# Questions at the Interface: A Nanobody on an Endonuclease/Exonuclease/Phosphatase Domain

The starting design is a nanobody, a single antibody domain of 124 residues. It sits on an endonuclease/exonuclease/phosphatase domain-containing protein from Acereae; the sequence shown may be one domain of it. Numbering runs sequentially along each chain.

Target: MKTLVWNVRGFGNTRAFQVLLRLKQKHNPDLLFLVETKTDHVHMENVRVKLGFVSTLVVDSIERNGGLCLFWSSQVDINLFSFSQYHIDIQVSSHRDLLWRFTRFLWSSGGGSTASWIDIVTST

Starting design: QVQLVESGGGLVQAGDSLRLACAASGITFSNYGMGWFRQAPGKEREYIARIHARIYFVYYADSVKGRYTISRDNAKNTAYLQMNSLKPEDTANYYCAAGQGLNDSPRASDYDYWGQGTQVTVSS

Backbone model:
């Protein structure tokens, strides 16, 4: 399973979408996580359709702060445990029986962001 | 005394649009994810769309993505399915369903309550 995480710092222009399209074409990820989108689910639903993902989960930005978006293919299943303006906590399973948990915290501000990255856990 | 009542079905021509509504009573609507299914004569029931209870977390079957839009209005206890660019192949009985804790795995068995259905017929 391949996951891409990208801090877009505003997903409101054509350049950001073109970069994202190239990343999707190059890497063909099963799971794509965008942080600091600075937009809402109406916009990101249009992006989902254009990229060809079957599902999305969107946490709307508040007054152009934050914004989280997750896209995934039919090759994975998502269980949602919790969410906020700054995190999505999910369990991801694949058809290859990989089970792992993904949590992303983002501190928005004029001073910077702090993020936790996922670890991919494989059966041993 | 839970009731889901679909409305908005009818006979239309290919290329037309329809908006289905699913009015819920007897539940705390904001705690339920909503799904739409359809069944054509002689075919198995098809899962076509879902929306989560509390966050923008949606799914669309490939057969309808880009043409159908699921939405909800929690203040009116109603889910909607906007169907655009209708084709004769979309002719079916359409059902809404409600379930708690719905995640990405779209199975009919995950839904607790079902509507009676509304017929959509698309003529050539």
């Amino acid at each position: 399973m391949k996951t891409l995480v990208w801090n877009v710092r505003g997903f409101g222009n054509t350049r950001a979408f073109q970069v994202l399209l190239r990343l999707k074409q190059k890497h063909n990820p099963d799971l794509l996580f965008l942080v600091e989108t600075k937009t809402d689910h109406v916009h990101m639903e249009n992006v989902r359709v254009k990229l060809g993902f079957v599902s999305t989960l969107v946490v709307d930005s508040i007054e152009r702060n934050g914004g989280l978006c997750l896209f995934w293919s039919s090759q994975v299943d998502i269980n949602l445990f919790s969410f906020s303006q700054y995190h999505i906590d999910i369990q991801v399973s694949s058809h290859r029986d990989l089970l792992w948990r993904f949590t992303r915290f983002l501190w928005s501000s004029g001073g910077g962001s702090t993020a936790s990255w996922i670890d991919i856990v494989t059966s041993t | 005394q839970v009731q889901l009542v679909e409305s908005g079905g009818g006979l239309v021509q290919a290329g037309d649009s329809l908006r289905l509504a699913c009015a819920a009573s007897g539940i705390t609507f904001s705690n339920y994810g909503m799904g739409w299914f359809r069944q054509a004569p002689g075919k198995e029931r098809e899962y076509i769309a879902r929306i989560h209870a509390r966050i923008y977390f949606v799914y669309y079957a490939d057969s309808v993505k880009g043409r159908y839009t699921i939405s909800r209005d929690n203040a009116k206890n109603t889910a909607y399915l906007q169907m655009n660019s209708l084709k004769p192949e979309d002719t079916a009985n359409y059902y809404c369903a409600a379930g708690q804790g719905l995640n990405d795995s779209p199975r009919a068995s995950d839904y607790d309550y079902w509507g009676q259905g509304t017929q959509v017929t698309v003529s050539s």

Every structure and every effect on binding here is computed, not measured: a structure prediction model scores the interface, and real binding is unknown.

In the starting model, the binder's CDR2 and CDR3 loops lie along the target's strands. In CDR2, Ile55 rests on the target's Leu57, Val58 and Phe83, Phe57 sits on Leu57, Trp72 and Leu80, and Tyr56 reaches His41 and Glu45. In CDR3, Asn103 and Asp104 meet the stretch from Trp72 to Leu80. This design is the first reference.

## 1. Y56R + Y59E

What happens when two CDR2 tyrosines become charged? Tyr56 contacts the target's His41, Glu45, Thr56 and Val58, with a hydrogen bond to Glu45 and a backbone pairing with Val58. Tyr59 only grazes Val54 and Ser55.

Prediction: Predicted affinity decreases sharply, and the reference stays. The model finds no reliable placement for either new side chain. Arginine's charge could suit Glu45, so the loss of Tyr56's aromatic surface may matter more, though Y59E could contribute.

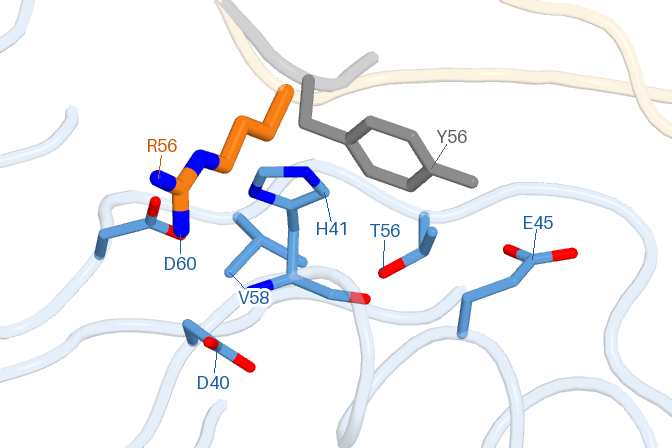
Close-up of Y56R laid onto the earlier design's pose, old side chain gray, new one orange, and target residues including His41, Glu45, Thr56 and Val58 blue. These views use one predicted model apiece and draw its polar contacts as dashes; the description keeps to bonds found in a majority of the models.

## 2. I55V + P106R

Can a trimmed CDR2 side chain be paired with a new charge in CDR3? Ile55 rests on the target's Leu57, Val58 and Phe83, while Pro106 has no lasting contact.

Prediction: Predicted binding is essentially unchanged, so the reference stays. Val55 keeps only Phe83. Arg106 forms a salt bridge with Asp77 and hydrogen bonds to the backbone of Ser74 and Val76, but Asn103 loses its bond to the backbone of Leu80. Gains and losses may roughly cancel.

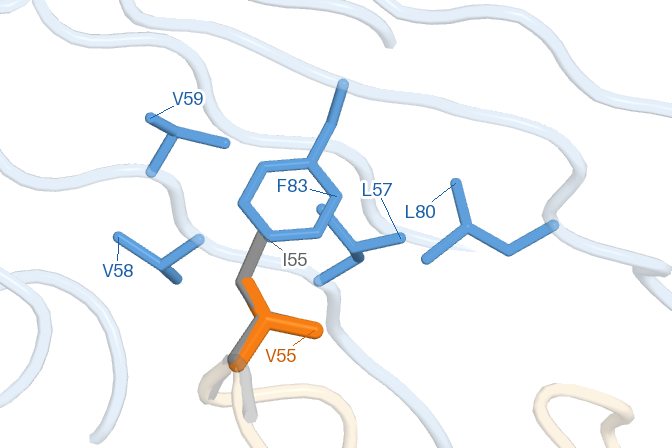
Close-up of I55V, with the target's Leu57, Val58, Val59, Leu80 and Phe83.

## 3. I55W + Y56Q + Y59Q + N103Y

Does the interface accept a larger residue at 55, glutamines at 56 and 59, and a tyrosine at 103? Ile55 and Tyr56 hold the contacts already described, and Tyr59 adds little. Asn103 hydrogen-bonds to the target's Asn79 and to the backbone of Leu80.

Prediction: Predicted affinity falls steeply; the reference stays. None of the four substitutions settles into a trustworthy position. Glutamine is polar but not aromatic, a plausible weakness at 56, yet the round cannot separate the four effects.

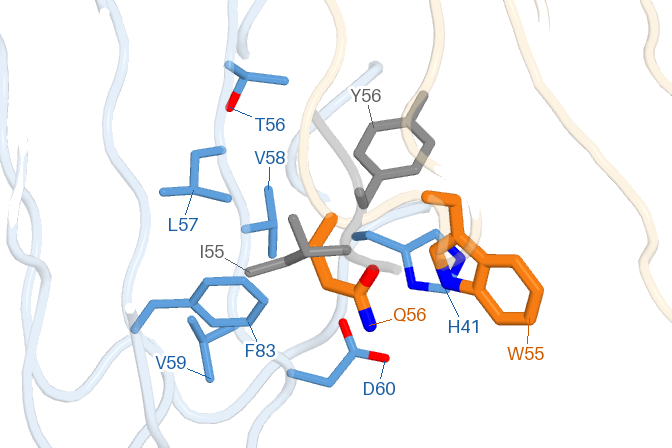
Close-up of Y56Q and I55W, with target residues including His41, Thr56, Leu57, Val58 and Phe83.

## 4. I55G + Y56S + N103L + D104E

What if two CDR2 side chains shrink while CDR3 changes too? Ile55, Tyr56 and Asn103 have their earlier roles. Asp104 touches the target's Trp72, Asp77 and Ile78, hydrogen-bonds to Trp72, and pairs backbone to backbone with Ile78, despite sharing Asp77's negative charge.

Prediction: Predicted binding is greatly reduced, leaving the reference in place. The new contacts cannot be read with confidence. Glycine and serine probably give up too much contact surface, and D104E keeps the like charge near Asp77.

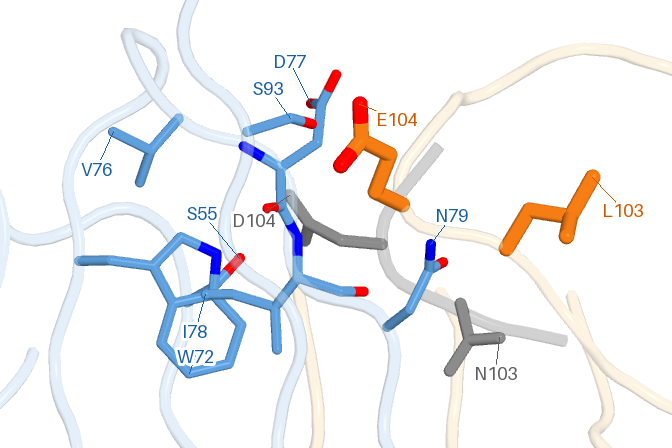
Close-up of D104E and N103L laid onto the earlier design's pose, with target residues including Trp72, Asp77, Ile78 and Asn79.

## 5. F57D + Y59F + S105G

Can an acid replace a buried-looking aromatic? Phe57 lies on the target's Leu57, Trp72 and Leu80. Tyr59 makes marginal contact with Val54 and Ser55, and Ser105 makes none that lasts.

Prediction: There is a large drop in predicted affinity, and the reference is kept. The modelled placement is unreliable at all three positions. A likely reason is that Asp57 puts a charge against a mostly greasy patch.

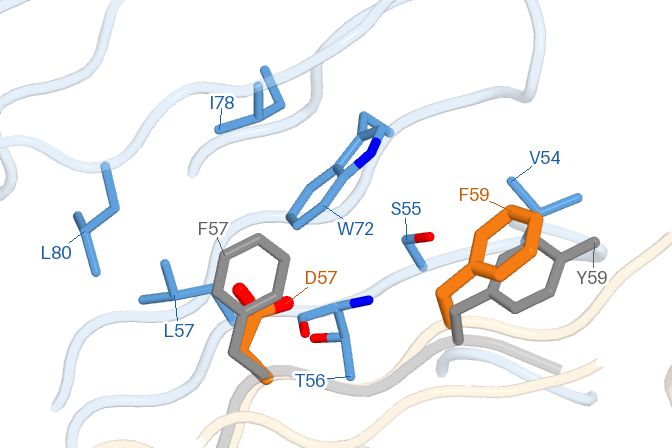
Close-up of F57D and Y59F, with target residues including Val54, Leu57, Trp72, Ile78 and Leu80.

## 6. R54I + Y56D + N103H

How does an acid fare at position 56? Tyr56 hydrogen-bonds to the target's Glu45 and lies on His41, Thr56 and Val58. Asn103 binds Asn79 and the backbone of Leu80, while Arg54 has no lasting contact.

Prediction: Predicted binding is much reduced, so the reference remains. No dependable pose emerges for the new residues. Asp56 would bring a negative charge towards negative Glu45, a probable penalty, although the other substitutions may share the blame.

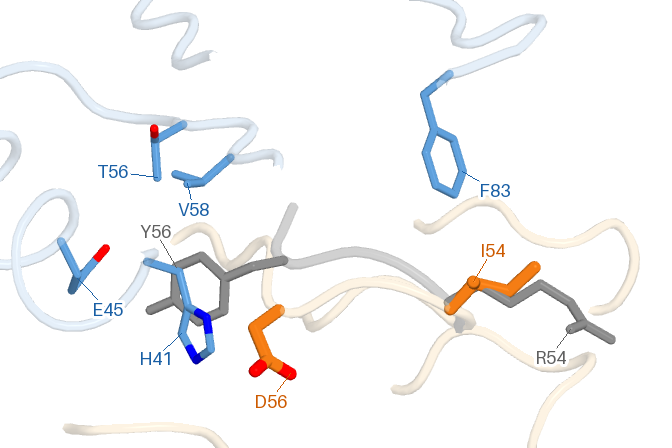
Close-up of Y56D and R54I laid onto the earlier design's pose, with the target's His41, Glu45, Thr56, Val58 and Phe83.

## 7. D104R + P106R

What if CDR3 gains two positive charges? Asp104 contacts the target's Trp72, Asp77 and Ile78, with its own negative charge close to Asp77. Pro106 has no lasting contact.

Prediction: Predicted affinity increases by a large margin, and both substitutions carry forward in a new reference. Arg104 forms a salt bridge with Asp77 and touches Asn79; Arg106 hydrogen-bonds to the backbone of Ser74. Asn103 now pairs with Leu80 through its backbone. Replacing a like charge with an opposite one is the likely benefit, though the arginines are not tested separately.

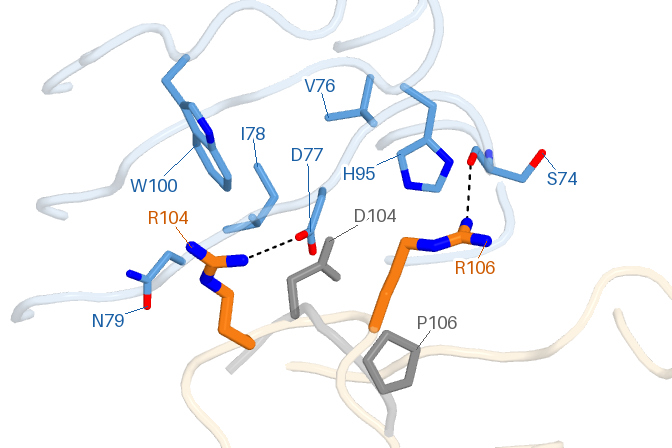
Close-up of D104R and P106R, the old binder laid onto the new pose, with target residues including Ser74, Val76, Asp77, Ile78 and Asn79.

## 8. R54F + V58I + N103Q + R106Y

Can more greasy or aromatic surface help this reference? Arg54 brushes the target's Phe83. Val58 makes backbone hydrogen bonds to Ser55 and Thr56, Asn103 pairs with and rests on Leu80, and Arg106 bonds to the backbone of Ser74.

Prediction: Predicted binding is strongly reduced, and the reference holds. Phe54 does rest on Phe83, but Ile58 and Gln103 keep only faint contacts and Tyr106 has none that lasts. Ser105 also loses its bonds to Asp77 and Ile78. The weakened polar network may outweigh the added aromatic contact.

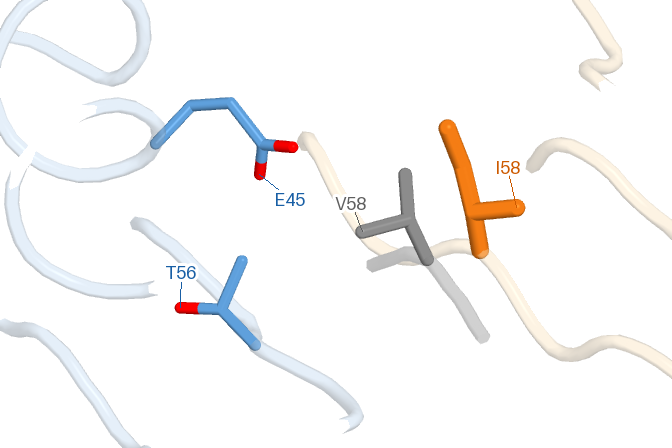
Close-up of V58I, with the target's Glu45 and Thr56.

## 9. N103Y + R104V

Does CDR3 still work with a tyrosine at 103 and no charge at 104? Asn103 pairs with the target's Leu80, and Arg104 forms a salt bridge with Asp77 while touching Asn79.

Prediction: Predicted affinity drops heavily; the reference stays. Tyr103 only skims Ile78, and Val104 finds no stable partner. Valine cannot replace arginine's charge opposite Asp77, a likely part of the loss.

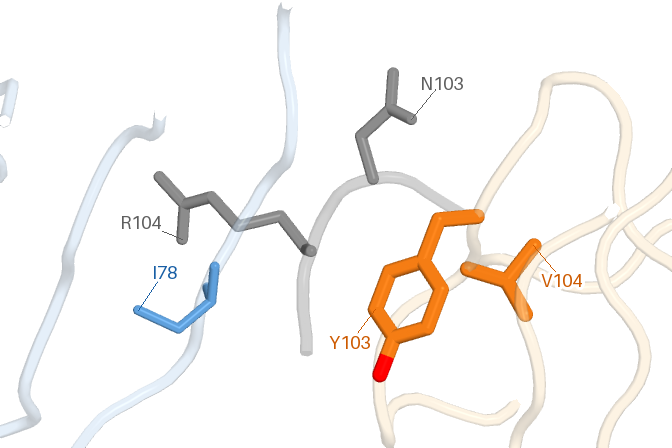
Close-up of R104V and N103Y, the old binder laid onto the new pose, with the target's Ile78.

## 10. F57G + R104E

What follows from removing one aromatic side chain and reversing one charge? Phe57 covers the target's Leu57, Trp72, Ile78 and Leu80, and Arg104 holds its salt bridge with Asp77.

Prediction: Predicted binding is reduced, and the reference is retained. Gly57 leaves slight contact with Thr56 and Leu57, and Glu104 only grazes Ile78 and Asn79. Arg106 picks up a salt bridge with Asp77, but this apparently does not make up for the lost aromatic surface and the reversed charge.

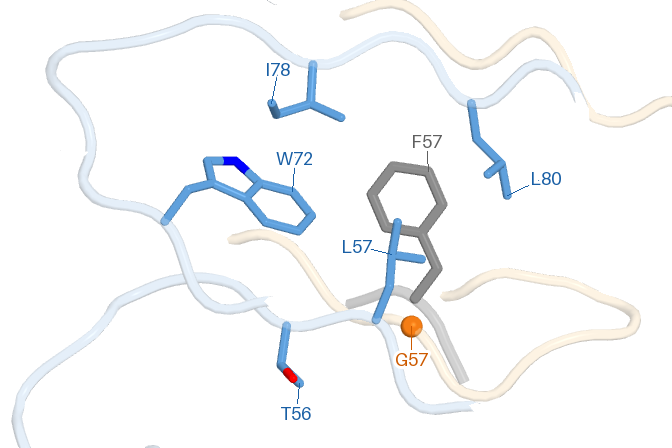
Close-up of F57G, with the target's Thr56, Leu57, Trp72, Ile78 and Leu80.

## 11. R54N + Y56L

Is a greasy side chain enough at position 56? Tyr56 touches the target's His41, Glu45, Thr56 and Val58 and hydrogen-bonds to Glu45. Arg54 brushes Phe83.

Prediction: Predicted affinity decreases markedly, so the reference stands. The model gives neither substitution a clear pose. Leucine has neither an aromatic ring nor a polar group for Glu45, which may explain much of the fall.

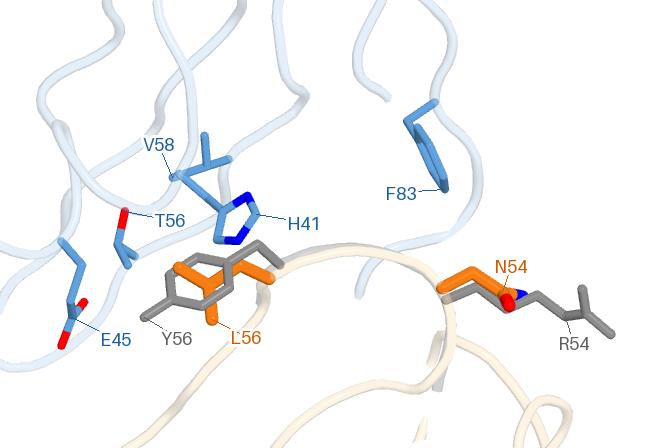
Close-up of Y56L and R54N, with the target's His41, Glu45, Thr56, Val58 and Phe83.

## 12. Y56E + F57I + R104Y

Can three contact positions change character together? Tyr56 bonds to the target's Glu45, Phe57 covers Leu57, Trp72, Ile78 and Leu80, and Arg104 pairs with Asp77.

Prediction: Predicted binding suffers a large reduction, with no change of reference. The new contacts remain unresolved. Glu56 would face like-charged Glu45, a probable problem, but the three effects cannot be separated.

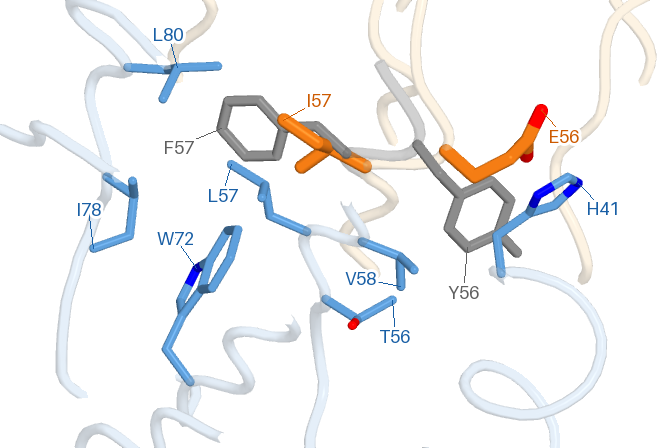
Close-up of Y56E and F57I, with target residues including His41, Leu57, Val58, Trp72 and Leu80.

## 13. F29A + M34L + I55V + Y59G

What do four smaller or reshaped side chains do? Phe29 and Met34 have no lasting target contact. Ile55 rests on the target's Leu57, Val58 and Phe83, and Tyr59 lightly meets Val54 and Ser55.

Prediction: Predicted affinity increases, and all four substitutions enter the new reference. Val55 keeps Leu57 and Phe83, and Gly59 remains at the edge. Elsewhere, Arg50 gains a salt bridge with Asp77 and Leu102 meets Leu80 and Phe83, while Arg104 loses Asn79. The new charge pairing may help, but no single substitution can claim the gain.

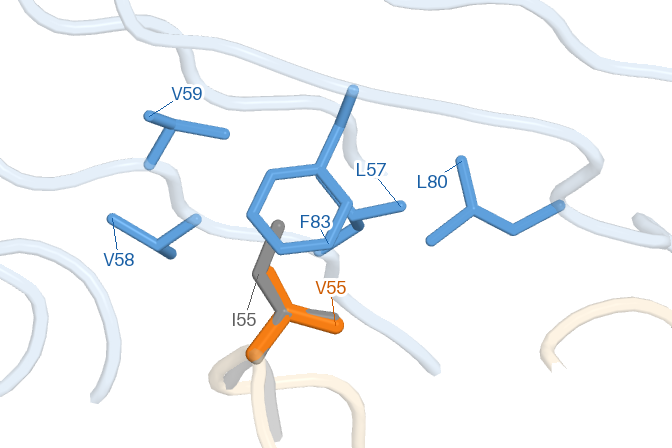
Close-up of I55V, with the target's Leu57, Val58, Val59, Leu80 and Phe83.

## 14. R54K + Y56H + V58P + G59H

Can histidine stand in for tyrosine at 56 while its neighbours change? Tyr56 keeps its established contacts, Val58 pairs through its backbone with the target's Thr56, and Arg54 and Gly59 contribute little.

Prediction: Predicted binding is far lower, and the reference survives. His56 retains the hydrogen bond to Glu45 and the pairing with Val58, but Pro58 loses its pairing with Thr56. The whole pose shifts, and Arg50 loses Asp77. Proline's limited capacity for backbone hydrogen bonding is a likely contributor.

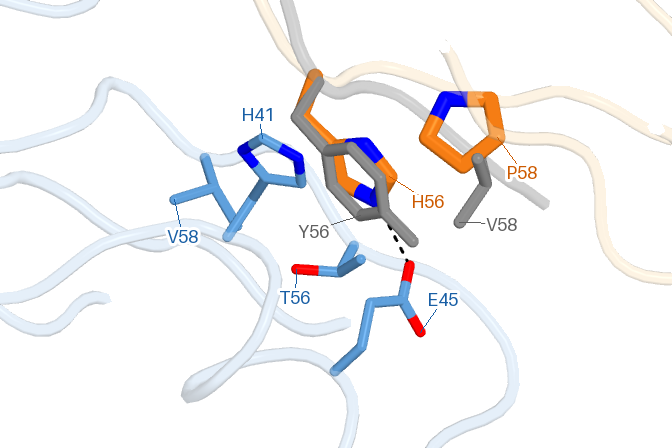
Close-up of Y56H and V58P, with the target's His41, Glu45, Thr56 and Val58.

## 15. R54Y + Y56F + V58A + N103P

Does position 56 need more than an aromatic ring? Tyr56 combines its ring contacts with a hydrogen bond to the target's Glu45. Val58 and Asn103 pair through their backbones with Thr56 and Leu80, and Arg54 touches Phe83 weakly.

Prediction: Predicted affinity decreases, though less severely than in the previous round, and the reference stays. Phe56 keeps the ring contacts but not the bond to Glu45. Ala58 and Pro103 preserve their backbone pairings, while Tyr54 has no stable contact. The missing polar group at 56 is one plausible cause among four substitutions.

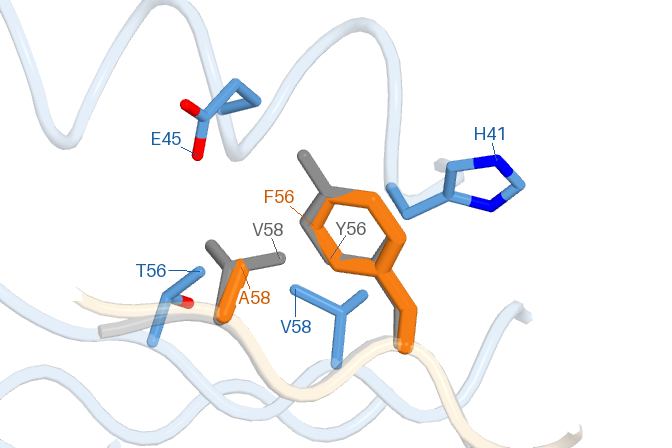
Close-up of Y56F and V58A, with the target's His41, Glu45, Thr56 and Val58.

## 16. G33A + H52Y + Y56W

What does a larger aromatic residue that can still hydrogen-bond do at 56? Tyr56 contacts the target's His41, Glu45, Thr56 and Val58. Gly33 and His52 have no lasting contact.

Prediction: Predicted binding is improved, and all three substitutions join the new reference. Trp56 keeps His41, Val58 and the hydrogen bond to Glu45, but not the contact with Thr56. Arg106 loses its salt bridge with Asp77. The contact list does not clearly explain the gain; tryptophan's larger aromatic surface may contribute.

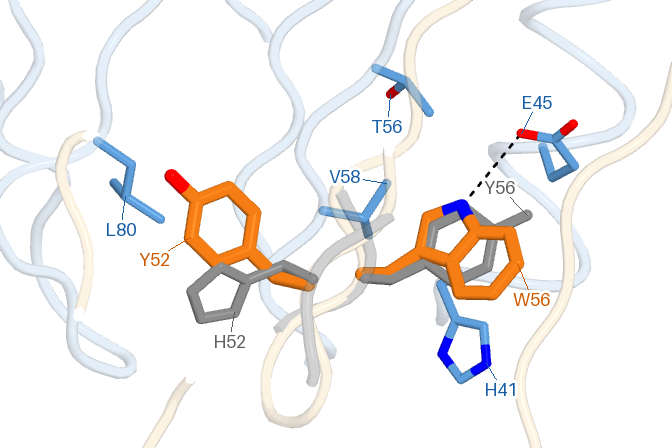
Close-up of Y56W and H52Y, with the target's His41, Glu45, Thr56, Val58 and Leu80.

## 17. V58E + R106W + R107Y

Can CDR3 exchange two arginines for aromatics while CDR2 takes an acid? Val58 pairs with the target's Thr56. Arg106 lies on Asp77 and hydrogen-bonds to the backbone of Ser74 and Val76; its own backbone bonds to Asp77. Arg107 has no lasting contact.

Prediction: Predicted affinity decreases greatly, and the reference is unchanged. No new side chain has a convincing position. Losing positive charge near Asp77 probably hurts, though V58E may also contribute.

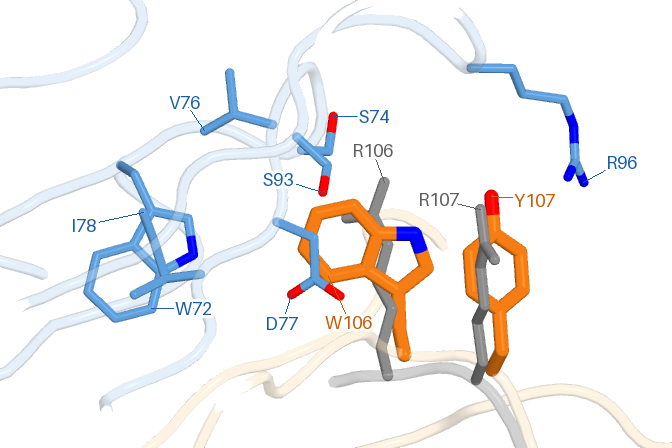
Close-up of R106W and R107Y laid onto the earlier design's pose, with target residues including Trp72, Ser74, Val76, Asp77 and Ile78.

## What this target wants from a binder

The best design overall is the reference from round 16. Its predicted binding is far better than the starting design's, and its modelled interface is confident.

Final design: QVQLVESGGGLVQAGDSLRLACAASGITASNYALGWFRQAPGKEREYIARIYARVWFVGYADSVKGRYTISRDNAKNTAYLQMNSLKPEDTANYYCAAGQGLNRSRRASDYDYWGQGTQVTVSS

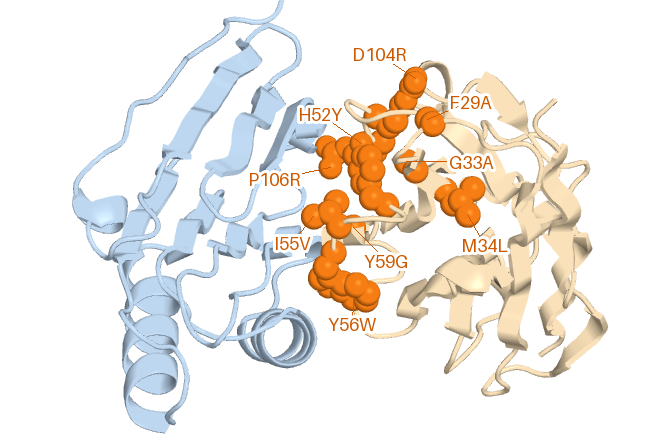
The whole final complex, target pale blue and binder pale orange, with the side chains that differ from the start as orange spheres.

The predictions favor an aromatic side chain at position 56 that can also hydrogen-bond to the target's Glu45. Tryptophan appears in the best design; acidic, small or purely greasy replacements appear only in losing sets. Position 57 favors phenylalanine against Leu57, Trp72, Ile78 and Leu80, and aspartate, glycine and isoleucine all accompany losses. Valine is accepted at 55, where it meets Phe83.

Around Asp77, the predictions favor positive charge. Arg104 arrives with a large gain, and its tested replacements all come with losses. In the final model, however, Arg50 holds the salt bridge, while Arg106 bonds to the backbone of Ser74 and Val76. Acids near Asp77 or Glu45 are best avoided.

Val58 and Asn103 are safest left alone: their backbones pair with Thr56 and Leu80, and every set that changes either one loses. Those sets always include other substitutions, so the advice at these two positions is cautious.